Side-chain substitutions in a nanobody against a Naegleria translocase subunit

The target was a mitochondrial import inner membrane translocase subunit from Naegleria: MSQQEQMIQRQKAVEKNLEMTFRFDMIDVCFEKCMKGYFKAVELSGSDKECLLNCAKNYTQSFDIATEILTQRYKKELTGSAAK

The starting nanobody, numbered sequentially along its chain, was: QVQLQESGGGLVAAGGSLRLSCAASGNNSIIYLMGWYRQAPGKERELVASILIDGKTNYADSVKGRFTISRDNAKNTVYLAMASLKPEDTAVYYCAARAFKFSPSSLTDFTVDHYWGQGTQVTVSS

Co-folded model of the target and the binder:
Amino acid sequence: MSQQEQMIQRQKAVEKNLEMTFRFDMIDVCFEKCMKGYFKAVELSGSDKECLLNCAKNYTQSFDIATEILTQRYKKELTGSAAK
Amino acid sequence: QVQLQESGGGLVAAGGSLRLSCAASGNNSIIYLMGWYRQAPGKERELVASILIDGKTNYADSVKGRFTISRDNAKNTVYLAMASLKPEDTAVYYCAARAFKFSPSSLTDFTVDHYWGQGTQVTVSS
Repeated sequence: MSQQEQMIQRQKAVEKNLEMTFRFDMIDVCFEKCMKGYFKAVELSGSDKECLLNCAKNYTQSFDIATEILTQRYKKELTGSAAK
Repeated sequence: QVQLQESGGGLVAAGGSLRLSCAASGNNSIIYLMGWYRQAPGKERELVASILIDGKTNYADSVKGRFTISRDNAKNTVYLAMASLKPEDTAVYYCAARAFKFSPSSLTDFTVDHYWGQGTQVTVSS
């Protein structure tokens, strides 16, 4: 396996771990907010589903905003370095 | 889809023991809550025991001290150890799960639903 192939495999493993962490963290936050962490009824209510979906949308939106800010800062650093 | 496969039911004498198992399968799913419900003839389906992905448990009062729920998160499998069985425990036992099913092409697109197994009969003879 080449060094380039090893770097790609390492990057994929990091991305998979970040994906799993993000999903678990989102579920923990939203489940506590909407469900109180237990079965209440035989079926999942429409209002429970709506609460979970809205919570996940807000959580994801906050993540996307943070990512955009960091991306813009990275572009500025690269452009500033090239100008020097 | 999340699919649930139950096993371990059967006929047992009063005072006996059984162990139910339920394996969950589904790509791109996080099964946050698993549990067991039961339904006796002429009665409504009732919660027996549930367990969160972090291990926190909840039991119906009628089974506390006799039944133990556990889960293996790596296998997405929940177990119900039933001891000191009584004729009143006779019912169809249903595995249940609440799961977030994620789109394979998106980090954050998901649905959340409650899933049922087919049920397994437990009969306790007096």

All structures and binding outcomes described here were computed, and none was measured.

The first variant combined I53S in CDR2 with L107P in CDR3. The starting nanobody could not be placed reliably on the target, so neither Ile53 nor Leu107 had known partners. The variant was predicted to bind more weakly than the start, which remained the running best. Both substitutions reduced hydrophobic surface, but this variant's placement was also uncertain, leaving the cause open.

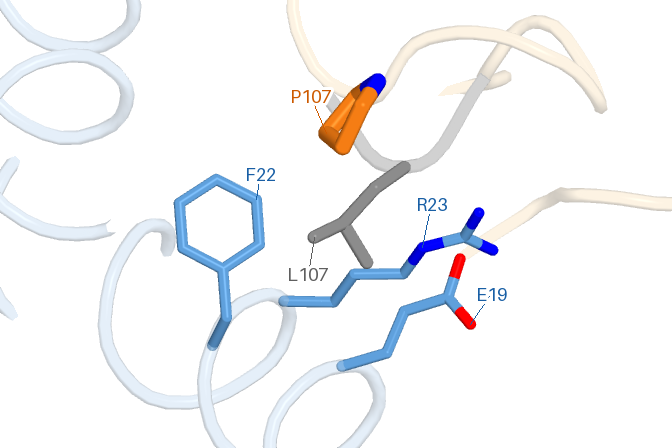
L107P near target Glu19, Phe22 and Arg23, with the old side chain gray, the new one orange and the target's residues blue. Only one of the repeated predictions is pictured each time, with dashes for its possible hydrogen bonds; only those that persist from model to model count as bonds in the text.

L33K put a positive charge in place of a CDR1 leucine, while S103P constrained the CDR3 backbone. The original residues had no established contacts. Predicted binding was weaker, and no reliable complex emerged. Lysine is costly to bury and proline restricts a loop's shape, so either might have contributed.

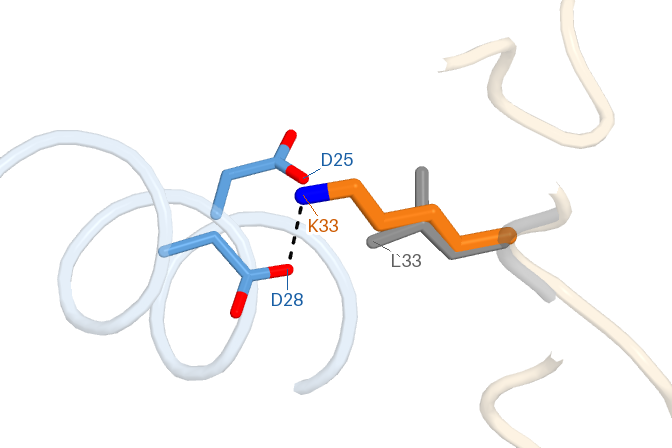
L33K near target Asp25 and Asp28, with the old binder laid onto the new pose.

I30L in CDR1 and F100L in CDR3 converted a branched and an aromatic side chain, both without known partners, to leucine. This variant was predicted to bind more weakly than the running best. Both sites stayed hydrophobic, so shape may have mattered, although the model was too uncertain to show how.

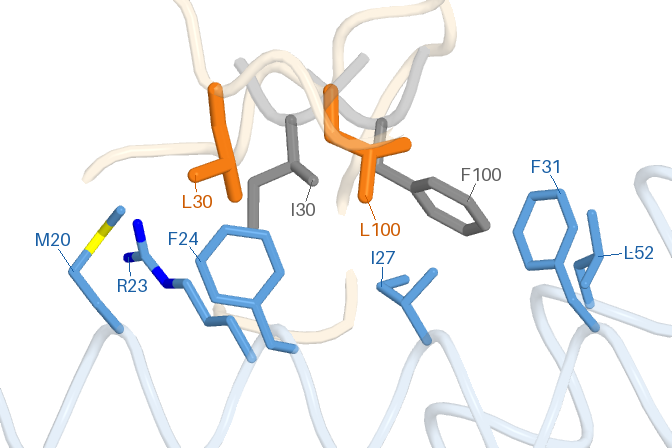
I30L and F100L with target Met20, Arg23, Phe24, Ile27, Phe31 and Leu52.

Y32F and L33A trimmed adjacent CDR1 residues of unknown role, removing a hydroxyl from one and most of the side chain from the other. Predicted binding stayed about the same, and the start was retained. With the nanobody still lacking a definite position, this apparent tolerance said little about either site.

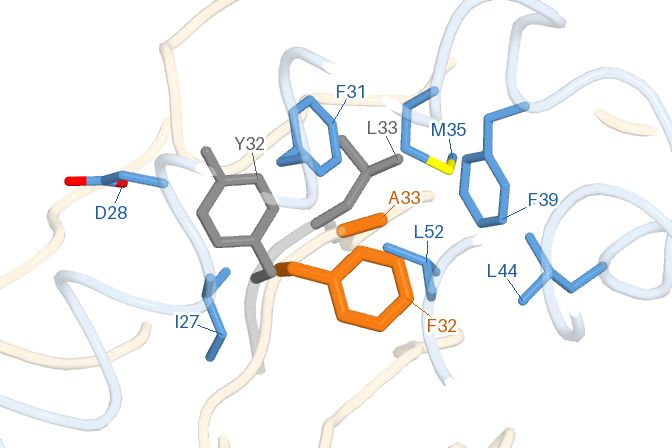
Y32F and L33A with target Ile27, Asp28, Phe31, Met35, Phe39, Leu44 and Leu52.

L33R brought a long, charged side chain into CDR1, and I53V shortened a CDR2 residue by one carbon. Neither original could be assigned a contact. The pair was predicted to bind more weakly. Arginine echoed the earlier lysine, suggesting that charge might not suit position 33, but each had a companion substitution and neither gave a dependable structure.

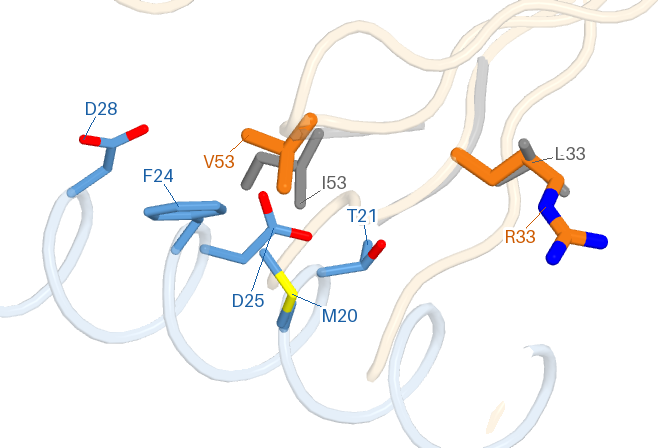
L33R and I53V near target Met20, Thr21, Phe24, Asp25 and Asp28, with the old binder laid onto the new pose.

L33I rearranged the branching of a CDR1 side chain, and V112K added a charge to CDR3. What Leu33 and Val112 touched was unresolved. Weaker binding was predicted, again without a settled placement. Lysine was the greater chemical departure, though its effect could not be separated from that of isoleucine.

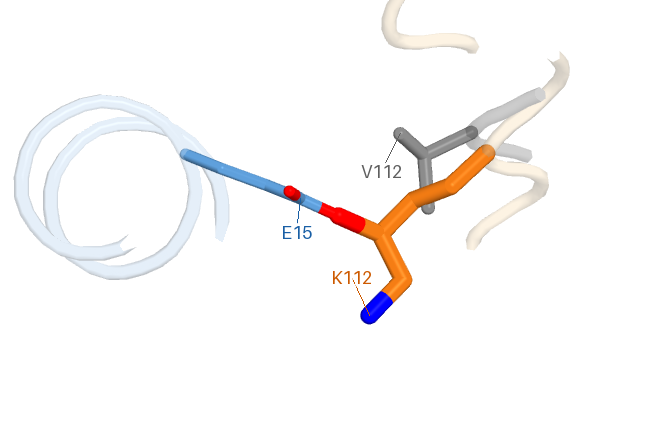
V112K near target Glu15, with the old binder laid onto the new pose.

R98G and F102L removed an arginine side chain and an aromatic ring from CDR3, neither with identified partners. Predicted binding was essentially unchanged, and the start remained the running best. The complex was still ill defined, so the result did not establish that either side chain was dispensable.

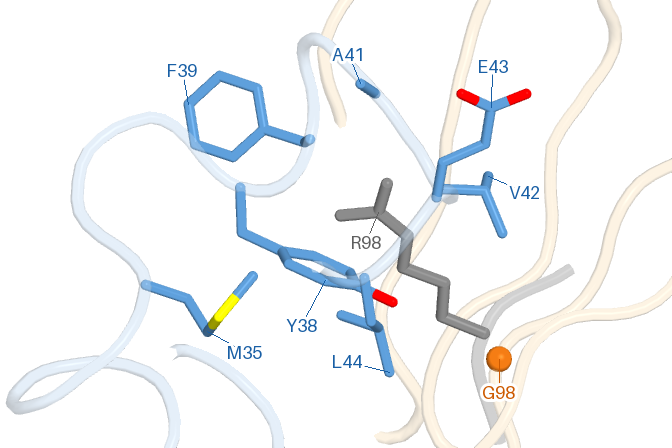
R98G with target Met35, Tyr38, Phe39, Ala41, Val42, Glu43 and Leu44.

L52Y introduced an aromatic ring into the nanobody's CDR2, while F100I took one from CDR3. The contacts of both originals were unknown. The variant was predicted to bind more weakly. This was another decline accompanying an aliphatic residue at position 100, a hint in favor of the ring, but there was no trustworthy interface to confirm it.

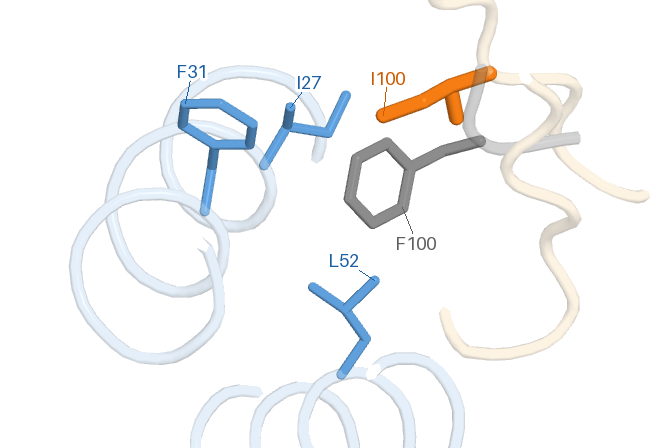
F100I with target Ile27, Phe31 and Leu52.

I53V in CDR2 was then paired with T108Q, which lengthened a polar CDR3 side chain. Ile53 and Thr108 had no defined partners. Predicted binding weakened, and the variant could not be positioned with confidence. Every shortening of Ile53 had accompanied a decline, although none had been tested alone.

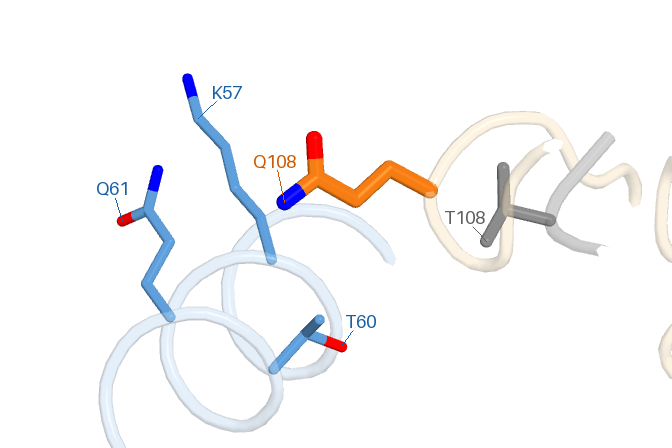
T108Q near target Lys57, Thr60 and Gln61, with the old binder laid onto the new pose.

Y32F by itself removed the hydroxyl of the nanobody's Tyr32, whose surroundings were still undetermined. It was predicted to bind about as tightly as the running best and was not kept. The hydroxyl evidently made little difference while the complex remained poorly defined.

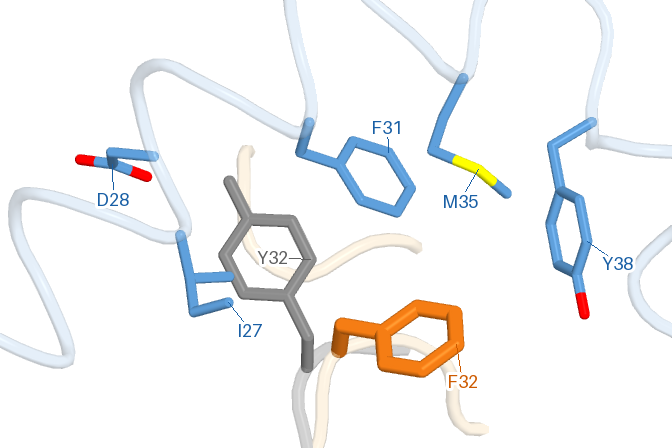
Y32F with target Ile27, Asp28, Phe31, Met35 and Tyr38.

T111V and H114M replaced two polar CDR3 residues, neither with known contacts, by hydrophobic ones. The variant was predicted to bind more tightly and became the running best, carrying both substitutions forward. A credible complex now appeared, yet Val111 made no consistent contact and Met114 only grazed target Val42. These contacts hardly explained the gain. One or both substitutions may have favored a CDR3 shape that presented other side chains to the target.

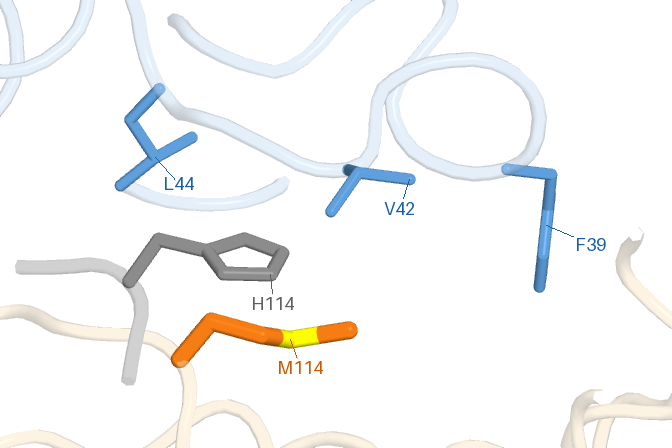
H114M with target Phe39, Val42 and Leu44.

Y32K and F110T replaced aromatic residues in CDR1 and CDR3. In the running best, Tyr32 lay against target Ile27 and Phe31 and hydrogen bonded to Asp28, while Phe110 rested on target Met26, Leu52, Leu53 and Ala56. The variant was predicted to bind far more weakly, and the defined placement was lost. Lysine might have paired with Asp28, but neither it nor threonine offered a ring's broad face. Losing cover over these hydrophobic helical surfaces was a plausible cause, with each substitution's share unknown.

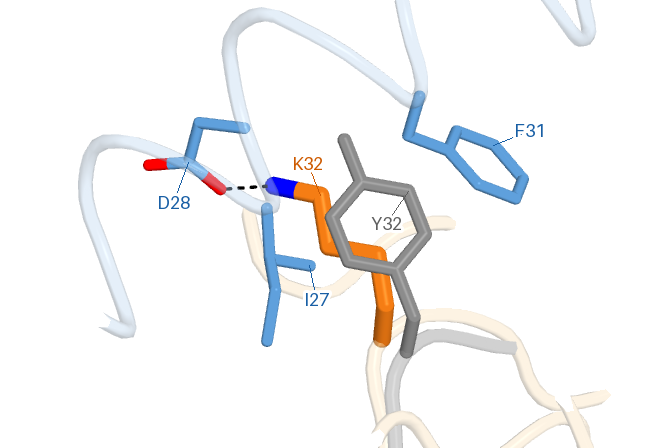
Y32K with target Ile27, Asp28 and Phe31.

The next variant carried I53L in CDR2 and L107P in CDR3. The nanobody's Ile53 touched target Phe24. Its Leu107 lay against target Glu19 and Phe22 and shared a backbone hydrogen bond with Arg23. Predicted binding was far weaker, and no dependable complex remained. Altered branching could have spoiled the fit to Phe24, or proline could have been unfavorable in this particular sequence, but the pair did not distinguish these possibilities.

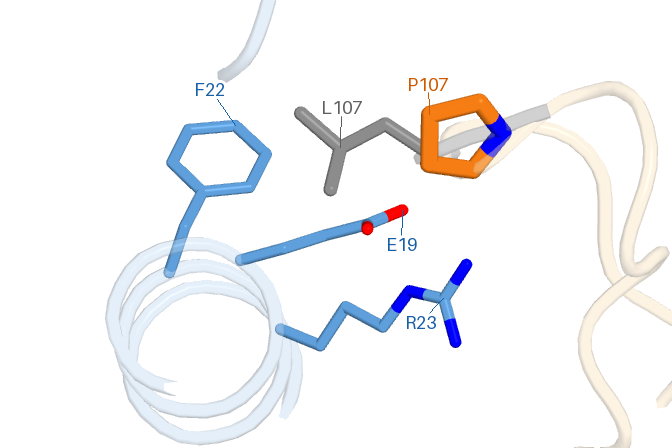
L107P with target Glu19, Phe22 and Arg23.

L52S made a CDR2 residue small and polar, and F110W enlarged a CDR3 ring. The nanobody's Leu52 contacted target Phe31, Tyr38 and Phe39, while Phe110 occupied the patch formed by target Met26, Leu52, Leu53 and Ala56. Far weaker binding was predicted, and the placement again became uncertain. Serine may have left the aromatic cluster uncovered, and tryptophan may have been too large for its site. Together with the threonine variant, this suggested a preference for phenylalanine at 110 without isolating it.

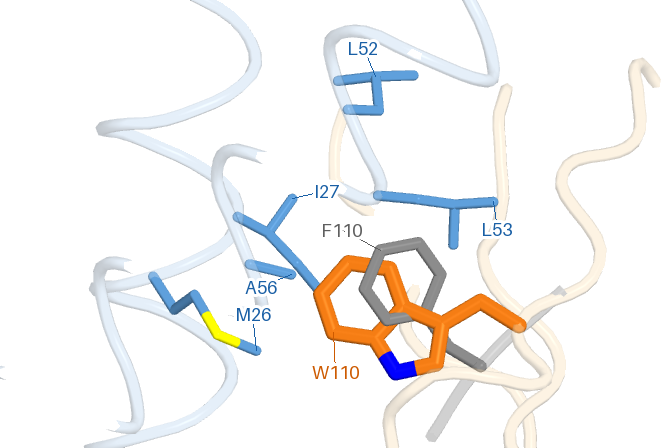
F110W with target Met26, Ile27, Leu52, Leu53 and Ala56.

R98I and L107P both altered CDR3. Arg98 hydrogen bonded to the backbone of target Val42 and leaned on Leu44, while Leu107 had its contacts with target Glu19, Phe22 and Arg23. The variant was predicted to bind far more tightly and became the running best, with both substitutions retained. Ile98 nestled against target Phe31 and Leu44, Pro107 only brushed target Glu19 and Arg23, and the nanobody's Leu33 gained contact with target Tyr38. A nonpolar residue at 98 plausibly suited this hydrophobic surface better than a charge, even at the cost of a hydrogen bond. Glycine there had brought no gain and would have supplied no such packing. Proline had also appeared in weaker variants, which made isoleucine the likelier contributor, though neither was tested alone.

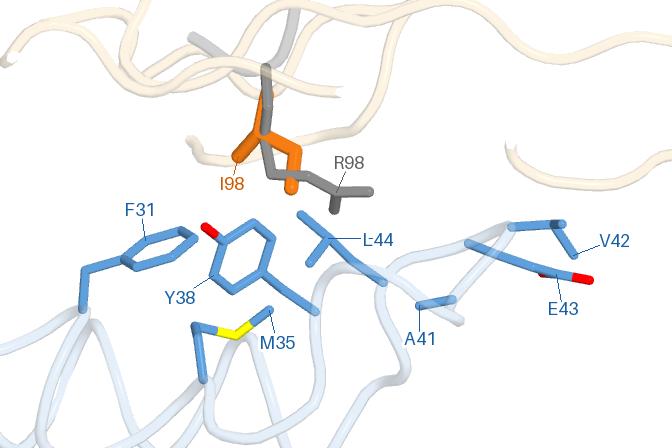
R98I with target Phe31, Met35, Tyr38, Ala41, Val42, Glu43 and Leu44.

Y32V in CDR1 was combined with L52M in CDR2. Tyr32 lay against target Ile27, Asp28 and Phe31 and hydrogen bonded to Asp28, and the nanobody's Leu52 touched target Tyr38. This pair was predicted to bind more weakly than the running best. Val32 still reached Ile27 and Phe31 but lost Asp28, while Met52 contacted Phe31 in place of Tyr38. The nanobody's Asp54 came near the like-charged target Asp28, and its Thr108 lost contact with target Phe22. The smaller, nonpolar residue at 32 may have contributed, but the changes were too widespread to assign a single cause.

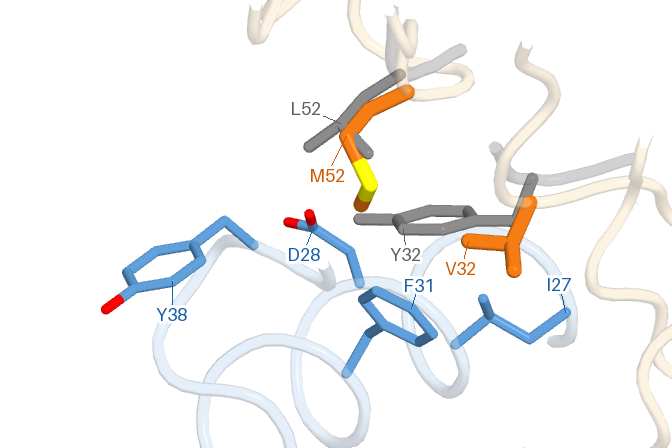
Y32V and L52M with target Ile27, Asp28, Phe31 and Tyr38.

L33Y replaced the CDR1 leucine that touched target Tyr38. The variant was predicted to bind more tightly and became the running best. Tyr33 settled against target Phe31 and Phe39 and hydrogen bonded to the backbone of Phe39. In the framework, Tyr37 gained contact with target Ala41 and Leu47 with target Lys40, while Asn58 lost target Phe39. The gain belonged to this lone substitution, probably because tyrosine offered both a ring for the aromatic cluster and a hydroxyl for the loop backbone, a combination that lysine, arginine, alanine and isoleucine lacked. Asp54 again approached target Asp28, so that proximity did not by itself prevent an improvement.

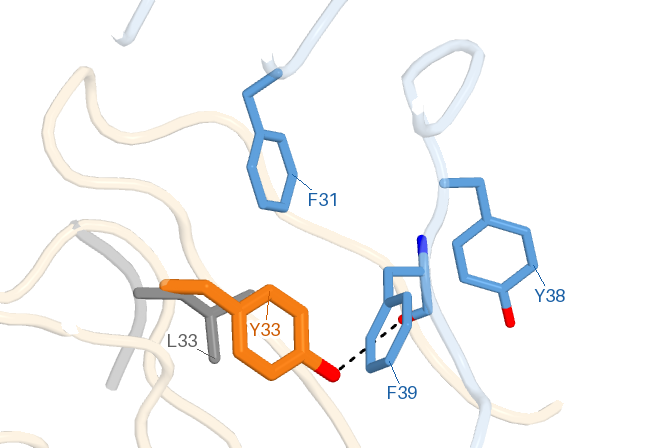
L33Y with target Phe31, Tyr38 and Phe39.

Y32F in CDR1 was paired with F100W in CDR3. Tyr32 contacted target Ile27, Asp28 and Phe31, with its hydrogen bond to Asp28, and Phe100 sat against target Ile27 and Leu52. Predicted binding was weaker, and the running best stood. Both new rings kept the same neighbors, but the hydrogen bond disappeared. The nanobody's Pro107 also lost contact with target Glu19, and its Val112 with target Lys49. Y32F had been neutral in the poorly placed starting design, so either the hydroxyl mattered only in a formed interface or the bulkier tryptophan displaced CDR3, or both.

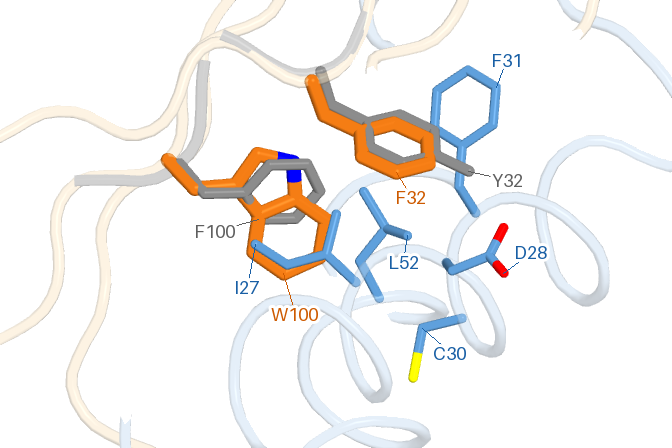
Y32F and F100W with target Ile27, Asp28, Cys30, Phe31 and Leu52.

The best design overall carried L33Y, R98I, L107P, T111V and H114M. It was predicted to bind far more tightly than the start, with moderate confidence in the modelled interface.

Its sequence was: QVQLQESGGGLVAAGGSLRLSCAASGNNSIIYYMGWYRQAPGKERELVASILIDGKTNYADSVKGRFTISRDNAKNTVYLAMASLKPEDTAVYYCAAIAFKFSPSSPTDFVVDMYWGQGTQVTVSS

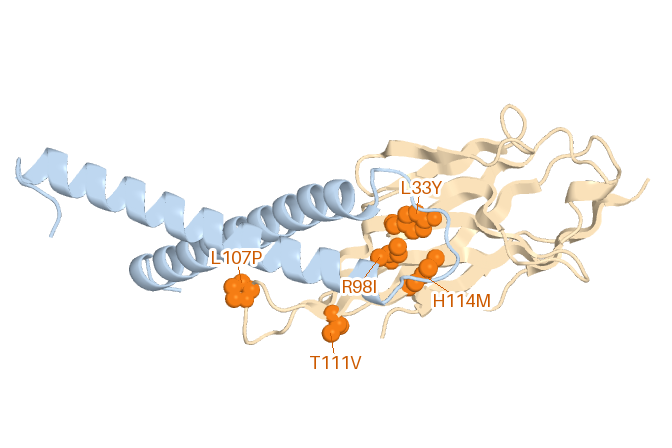
The whole final complex, with the target pale blue, the binder pale orange and the side chains that differ from the start as orange spheres.

The predictions favored hydrophobic coverage of the target's helices, chiefly by rings of moderate size. The nanobody's Phe100 covered target Ile27 and Leu52, Phe102 met Arg23, Met26 and Ile27, and Phe110 met Met26, Leu53 and Ala56. Isoleucines at nanobody positions 30 and 53 lay against target Phe24. Around target Phe31 and the loop from Phe39 to Leu44, the preferred design placed tyrosine at 33 and nonpolar side chains at 52, 98 and 114, supported by framework Tyr37, Arg45, Leu47 and Trp116.

The favored polar contacts accompanied this packing: Tyr32 bonded to target Asp28, Tyr33 to the backbone of target Phe39 and Tyr37 to that of target Ala41, while Asp113 formed a salt bridge with target Lys49. The predictions argued against charge at nanobody positions 32, 33 and 98, small polar residues at 52 and 110, shortening Ile53, and enlarging Phe100 or Phe110 to tryptophan. These cautions came from paired substitutions and were less secure than the case for tyrosine at 33.